Q: The target is a bacterial GCN5-related N-acetyltransferase.

Target sequence: MDIKNTDSFKVDFSKVDIIPATLSHCESLMEFGRELPSFYSNIEFLKKDLFDPLKCFFVAIYEDLVVGFISFFKLYDEIHLAYIYVKRDFRNFGLGKRLFKFAYDKFYLKGKEIWLEVETTNTAACLFYTKLGFRIVYKRKNYYGENKDAWIMKREA

Starting binder: MVEIVELPVEFEGKSAVVKTPKSFLREDLRWVSSMVDRQLRARGIENDELAEEVARELRRRFL

Backbone model:
């Protein structure tokens, strides 16, 4: 309990709730999405996708604020981890792992492969996914633009 | 209700039928090509450029 940054930002992570996203969360998701490759360009497309039975969105809520989210696309026998985001002040406290585990347990994703793409130079994200059980399967050259390659990662069923 | 679209692909003596919910074609083209690529690779077709071309053709035909 001896913290050098006294009275700085304190989060009671037991008070973070993870719930399905609703229309009221879309503006927050659009704001976070600016930091994500290939996120929705138009809020109306995001709103439509909240009602797509193959596209799942969960938000992490702290004191009525959206502080993170996760999205999966369900493609029959496999899952695509489309997006995961945690607000900077909430990072490094395991919230990303909580989002993943919640979505995994809630959707009964056991027995399904999960796939994702990540820029090869995004070392922090690659490490995070490795700790969740993903492994690199192959590389897509220029996936994110000229000389910006992607690792294609898979988590076994 | 989910509408599925299909596109037969032939490449270097190998063949695949790429199948996808139509609504997935509205996603970012990069992701659509990745979804296509995984289906092609399952049939032994490994070609990033082809996956991109097939993704564009799916969108052209079905969007």
């Amino acid at each position: 309990m001896d913290i050098k940054n006294t009275d700085s930002f304190k989060v009671d992570f037991s008070k973070v709730d993870i719930i399905p996203a609703t229309l009221s969360h879309c503006e927050s998701l659009m704001e976070f999405g600016r930091e994500l490759p290939s996120f929705y360009s138009n809020i109306e497309f995001l709103k439509k996708d909240l009602f797509d039975p193959l596209k799942c969105f969960f938000v992490a809520i702290y004191e009525d604020l959206v502080v993170g989210f996760i999205s999966f696309f369900k493609l029959y026998d496999e899952i695509h981890l489309a997006y995961i985001y945690v607000k900077r002040d909430f990072r490094n406290f395991g919230l990303g792992k909580r989002l993943f585990k919640f979505a995994y347990d809630k959707f009964y994703l056991k027995g399904k492969e999960i796939w994702l793409e990540v820029e090869t130079t995004n070392t922090a994200a690659c490490l995070f996914y490795t700790k969740l059980g993903f492994r690199i399967v192959y590389k897509r050259k220029n996936y994110y633009g000229e000389n910006k390659d992607a690792w294609i990662m898979k988590r076994e069923a | 209700m989910v509408e599925i679209v299909e596109l037969p692909v032939e490449f270097e003596g190998k063949s695949a039928v790429v199948k996808t919910p139509k609504s997935f074609l509205r996603e970012d083209l990069r992701w659509v090509s990745s979804m296509v690529d995984r289906q092609l690779r399952a049939r032994g077709i490994e070609n990033d450029e082809l996956a991109e071309e097939v993704a564009r053709e799916l969108r052209r035909r079905f969007l």

All structures and effects here are computed predictions, with no laboratory measurement behind them.

What does R41E do to the binder?

A: It is predicted to be strongly deleterious. R41, in the binder's second helix, rests against the target's Y138. With glutamate there, the binder has no reliably predicted position on the target, so no new contacts can be described. Shortening the side chain and reversing its charge could both matter. The starting design remains the baseline.

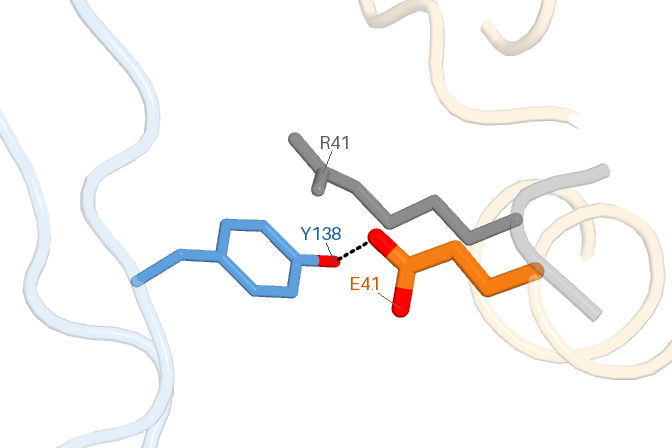
R41E beside the target's Y138, with the old side chain in gray, the new one in orange and the target in blue. Here and below, any dashes link polar atoms that lie close in one sampled model; a bond that most other predictions lack is treated as absent in the text.

Q: What about D48E, in the binder's third helix?

A: The modelled interface improves, and this variant becomes the baseline. Aspartate and glutamate both lie against the target's R140 and form a salt bridge with it. The extra methylene may let the acid reach that arginine more comfortably. Elsewhere, the binder's W31 picks up the target's L75, while hydrogen bonds to the target's Y138 and Y143 disappear, so the contacts alone do not explain the gain.

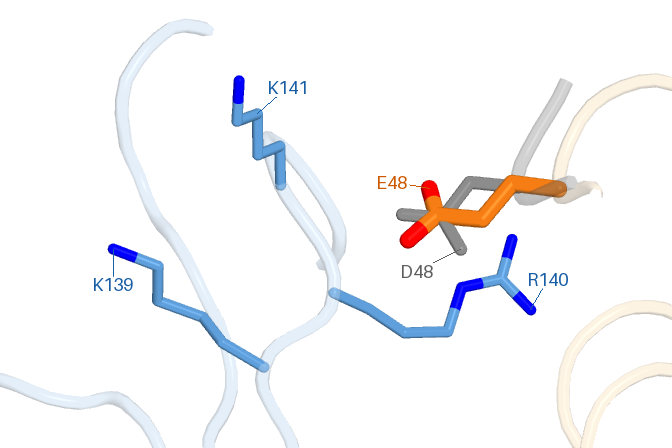
D48E with the target's K139, R140 and K141.

Q: How does F24Y fare, in the first helix?

A: It is predicted to be neutral, so the baseline stands. The binder's F24 sits on a patch formed by the target's L54, K55, F73, K74 and L75. Tyrosine keeps most of that packing and hydrogen-bonds to the backbone of L54 and K74, but leaves F73. The polar gains may simply offset the lost hydrophobic contact.

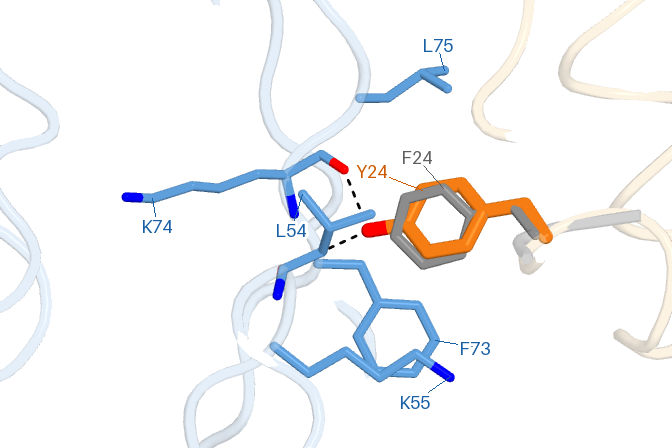
F24Y among the target's L54, K55, F73, K74 and L75.

Q: And F24M, which removes the ring?

A: The modelled interface is essentially unchanged, and phenylalanine stays. Methionine reaches the target's L54, K55, F73 and L75, missing only K74, while the binder's W31 loses touch with F73. A flexible hydrophobic chain can apparently cover this patch about as well as an aromatic ring.

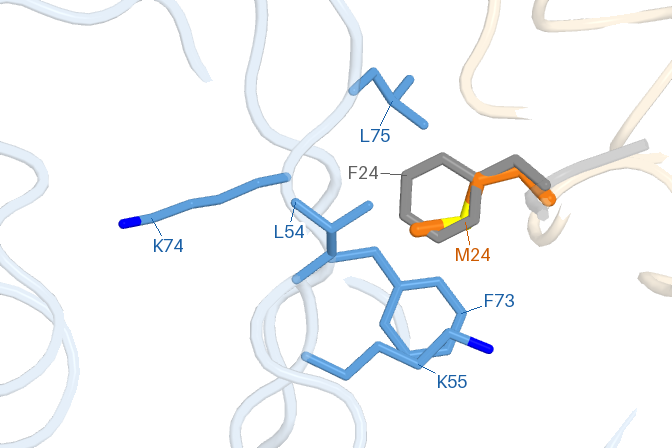
M24 replacing F24 near the target's L54, K55, F73, K74 and L75.

Q: What happens with E27F, in the loop after that helix?

A: This variant is predicted to bind more weakly and is set aside. The binder's E27 touches the target's F73 and forms a salt bridge with K55, though it also lies near the like-charged D49. Phenylalanine gives up both charge interactions and packs against the target's Y40, K55 and F73. A rigid, bulky ring may be a poor match for this partly polar site.

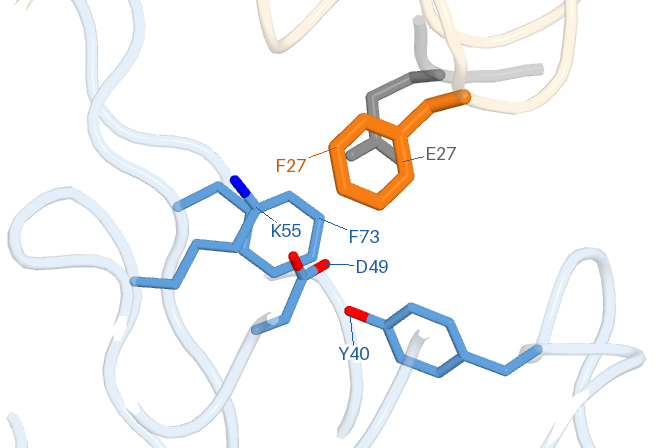
E27F with the target's Y40, D49, K55 and F73.

Q: What is the effect of S34I, in the second helix?

A: It is computed to be unfavorable, so serine is retained. In the baseline, the binder's S34 lies against the target's Y143. Isoleucine adds contacts with the target's E117 and R140, but farther away the binder's E27 loses its salt bridge to K55, and F24 loses K74. One reading is that a branched hydrophobic group crowds these charged neighbors and shifts the binder.

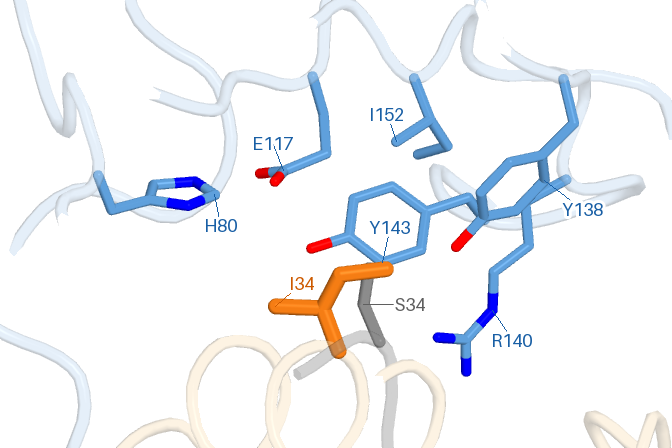
S34I surrounded by the target's H80, E117, Y138, R140, Y143 and I152.

Q: What does R41Y do?

A: The modelled interface deteriorates, and the baseline keeps arginine. Tyrosine preserves the contact with the target's Y138 and adds V137. The binder's D37, one helical turn away, gains a hydrogen bond to Y138 but loses its salt bridge with the target's R140. Since glutamate also fares poorly at position 41, arginine's long, positively charged side chain may be what suits the spot beside Y138.

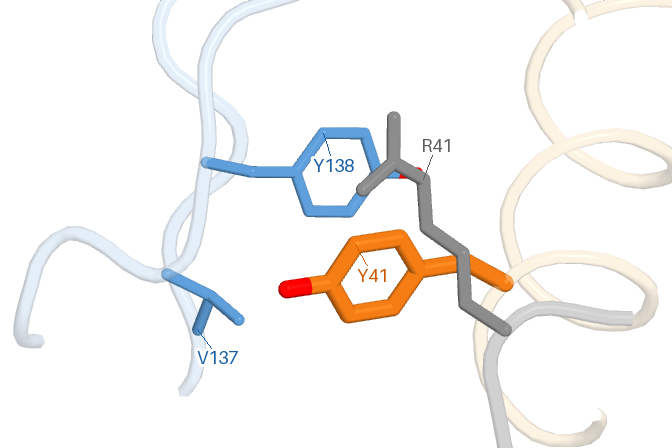
R41Y next to the target's V137 and Y138.

Q: How about R38L, on the same helix?

A: Weaker binding is predicted, and the swap is dropped. The binder's R38 lies against the target's W115 and forms salt bridges with both E78 and E117. Leucine keeps W115 and reaches Y138, but cannot pair with either acid. The salt bridge from the binder's E48 to the target's R140 also goes. Added hydrophobic contact seems a poor trade for these charge pairs.

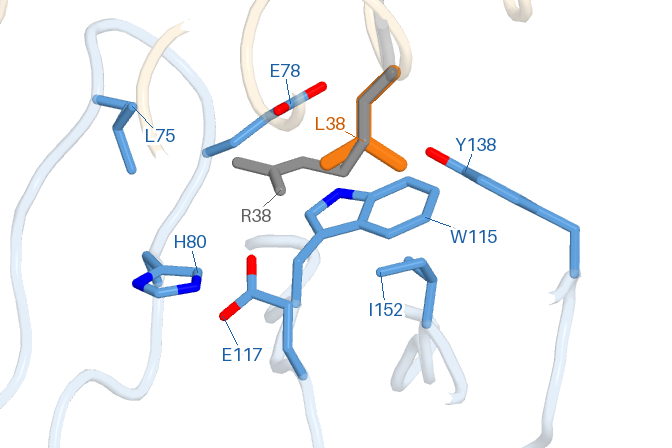
R38L amid the target's L75, E78, H80, W115, E117, Y138 and I152.

Q: What comes of F24W?

A: It is predicted to be deleterious, leaving the baseline as it is. Tryptophan touches the target's L54, K55, F73 and K74 but not L75, which phenylalanine, tyrosine and methionine all reach. The binder's R26 gains a salt bridge to the target's D49, yet E27 loses its bridge to K55, and I4 and K19 come away from the target's Y76. The larger ring system probably changes how this part of the binder sits.

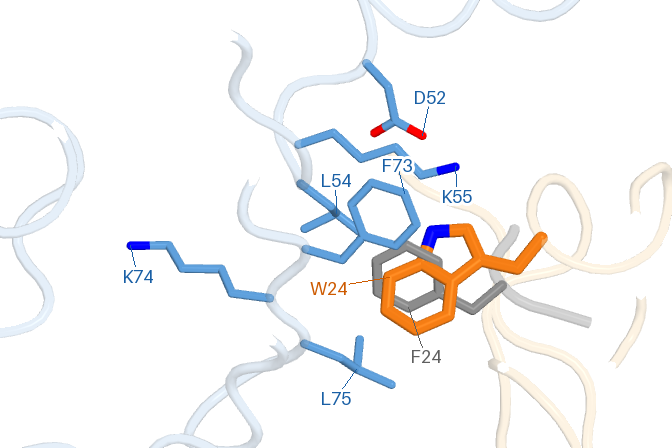
F24W with the target's D52, L54, K55, F73, K74 and L75.

Q: What does E48K do?

A: The modelled interface deteriorates sharply, so glutamate stays. The binder's E48 packs and pairs with the target's R140, whereas lysine only hydrogen-bonds to the backbone of K141. The binder's S33 also loses its backbone hydrogen bond to R140. A positive charge is probably repelled by this basic stretch of the target, which accommodates either acid.

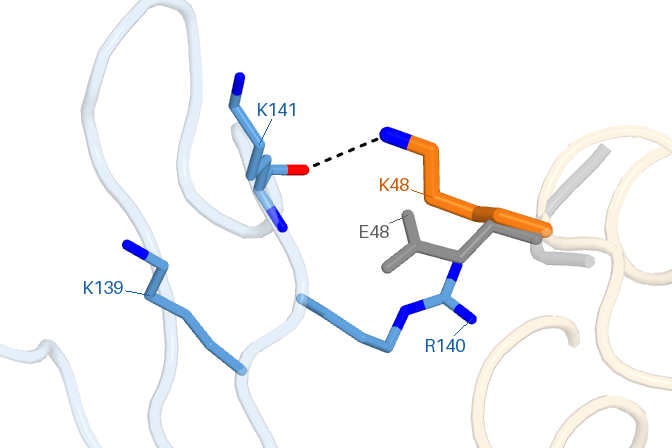
E48K beside the target's K139, R140 and K141.

Q: And W31H, early in the second helix?

A: This swap is predicted to be beneficial and joins D48E in the baseline. The binder's W31 packs against the target's F73, L75 and H80 and hydrogen-bonds to H80. Histidine still touches H80 but otherwise turns to the target's S38, A82 and Y83. The binder's R30 gains hydrogen bonds with the target's Y143, and S34 regains contact with E117, although F24 loses L54, K55 and K74. The smaller ring may let the second helix settle more closely.

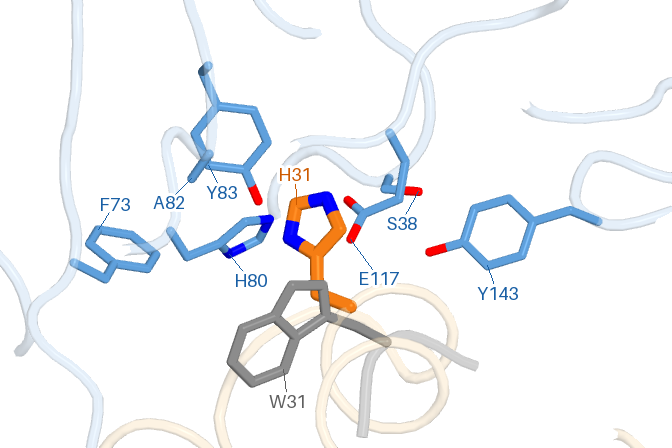
W31H among the target's S38, F73, H80, A82, Y83, E117 and Y143.

Q: How does S23E fare, in the first helix?

A: It is computed to be highly unfavorable and is not kept. In the current baseline, the binder's S23 hydrogen-bonds to the target's D52 and, through its backbone, to K55. Glutamate makes neither bond and only grazes D52. The site seems to need a small hydrogen-bond donor, and a longer acid would also bring like charge toward D52.

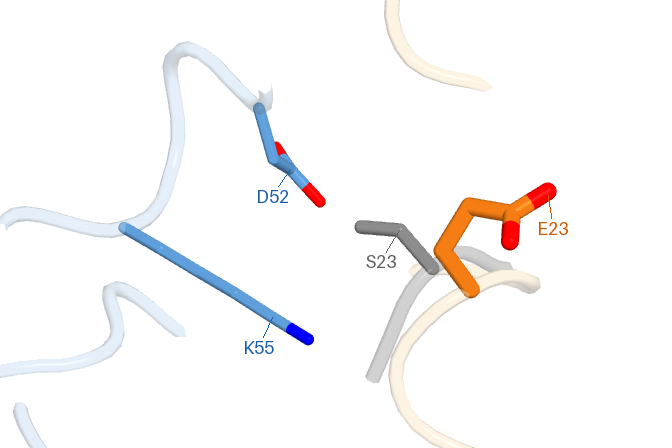
S23E near the target's D52 and K55.

Q: What about E27M?

A: The predicted effect is neutral, so the baseline is unchanged. With histidine at position 31, the binder's E27 has no salt bridge to the target's K55, but still touches F73 and sits near the negative D49. Methionine removes that like-charge pairing and packs against the target's Y40, F73 and Y83, while the binder's H31 gains a hydrogen bond to the target's H80. These apparent advantages bring no net gain, for reasons the contacts leave unclear.

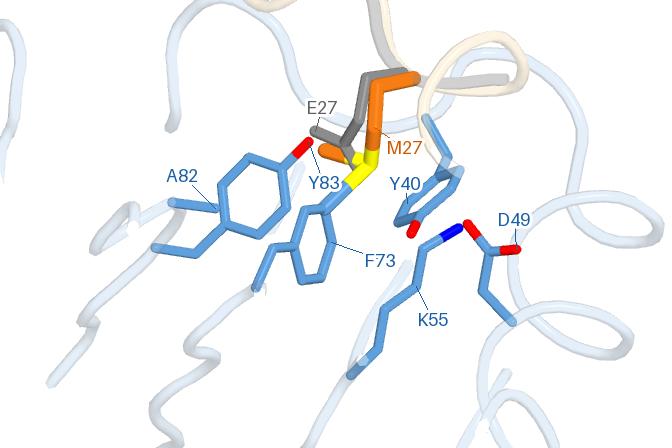
E27M with the target's Y40, D49, K55, F73, A82 and Y83.

Q: And E27Q?

A: The variant is predicted to bind more tightly and becomes the baseline. Glutamine keeps the contact with the target's F73 and replaces the likely repulsion from D49 with a hydrogen bond to it. Methionine removes the same charge without benefit, which suggests that the amide's ability to donate that bond is what counts.

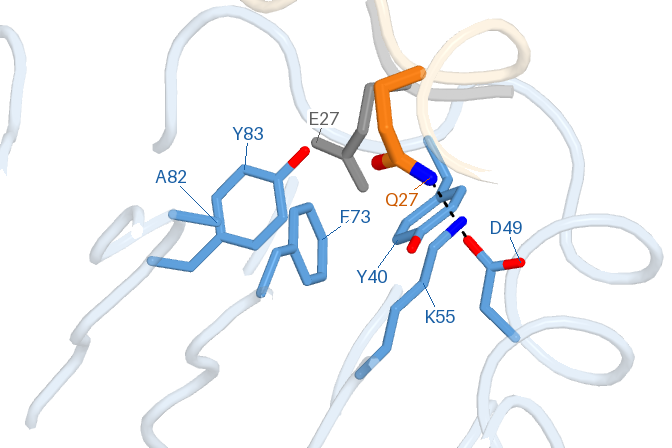
Q27 replacing E27 near the target's Y40, D49, K55, F73, A82 and Y83.

Q: What does S23Y do?

A: Much weaker binding is predicted, and serine remains. Tyrosine abandons the hydrogen bonds to the target's D52 and K55, instead lying against L54 and K55 and bonding to the backbone of K74. The binder's Q27 also loses its bond to the target's D49, and R30 loses one to Y143. With both glutamate and tyrosine faring badly, serine's compact fit beside D52 looks important.

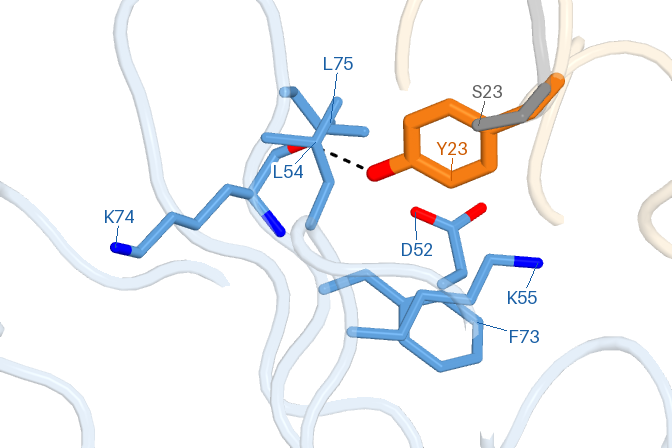
S23Y with the target's D52, L54, K55, F73, K74 and L75.

Q: What is the effect of S33M, in the second helix?

A: It is predicted to be strongly deleterious and is discarded. The binder's S33 holds the target's R140 with hydrogen bonds from both its side chain and its backbone. Methionine loses both and makes only slight contact with that arginine. A new bond between the binder's H31 and the target's Y83 does not compensate. A small polar side chain appears to help keep the helix close to R140.

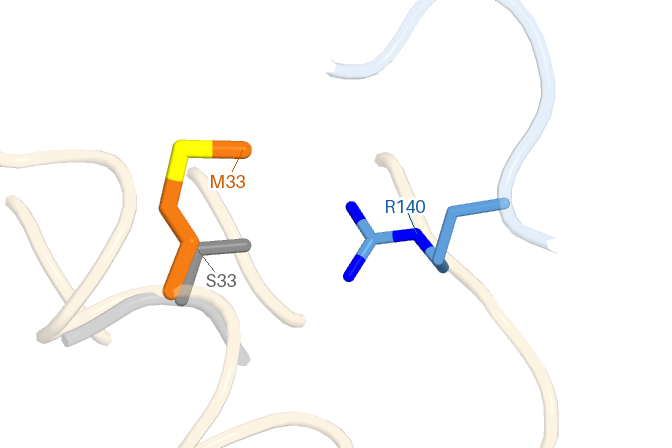
S33M beside the target's R140.

Q: Which design comes out best overall?

A: The one carrying E27Q+W31H+D48E. Its modelled interface is far better than the starting design's and is predicted with confidence.

Final binder: MVEIVELPVEFEGKSAVVKTPKSFLRQDLRHVSSMVDRQLRARGIENEELAEEVARELRRRFL

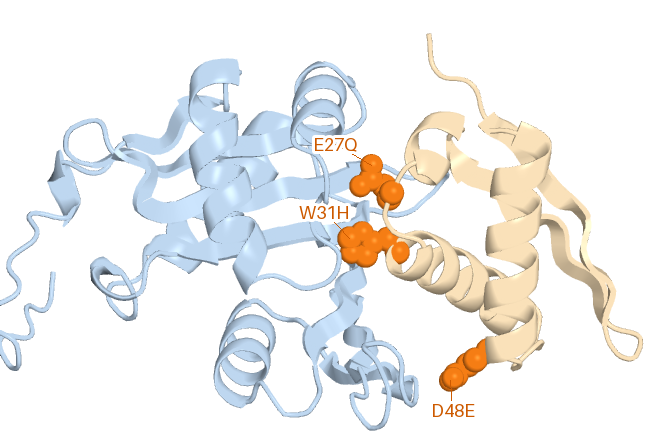
The final complex, with the target in pale blue, the binder in pale orange and side chains that differ from the start as orange spheres.

Q: What does this target want from a binder?

A: The predictions favor a binder that engages the target's R140 with a serine at position 33 and acids at 37 and 48. Glutamate is preferred at 48, although in the final model it only packs against R140 and D37 supplies the salt bridge. Along the second helix, they favor arginine at 38 for the target's E78 and E117, arginine at 41 against Y138, serine at 34 beside E117 and Y143, and histidine over tryptophan at 31, near H80 and Y83.

On the other side of the interface, they favor serine at binder position 23 for the target's D52 and K55, and glutamine at 27 to bond with D49. Position 24 suits a medium-sized, largely hydrophobic residue reaching the target's L75, with phenylalanine, tyrosine and methionine comparable before W31H. The binder's P21 and M35 also cover L75, and R30 bonds with Y143, though these three positions are untested.

The predictions argue against enlarging the serines at 23, 33 and 34, placing positive charge at 48, replacing the arginines at 38 and 41, or putting tryptophan at 24 or phenylalanine at 27. On this target, extra hydrophobic contact tends to count for less than matching size, charge and hydrogen bonding.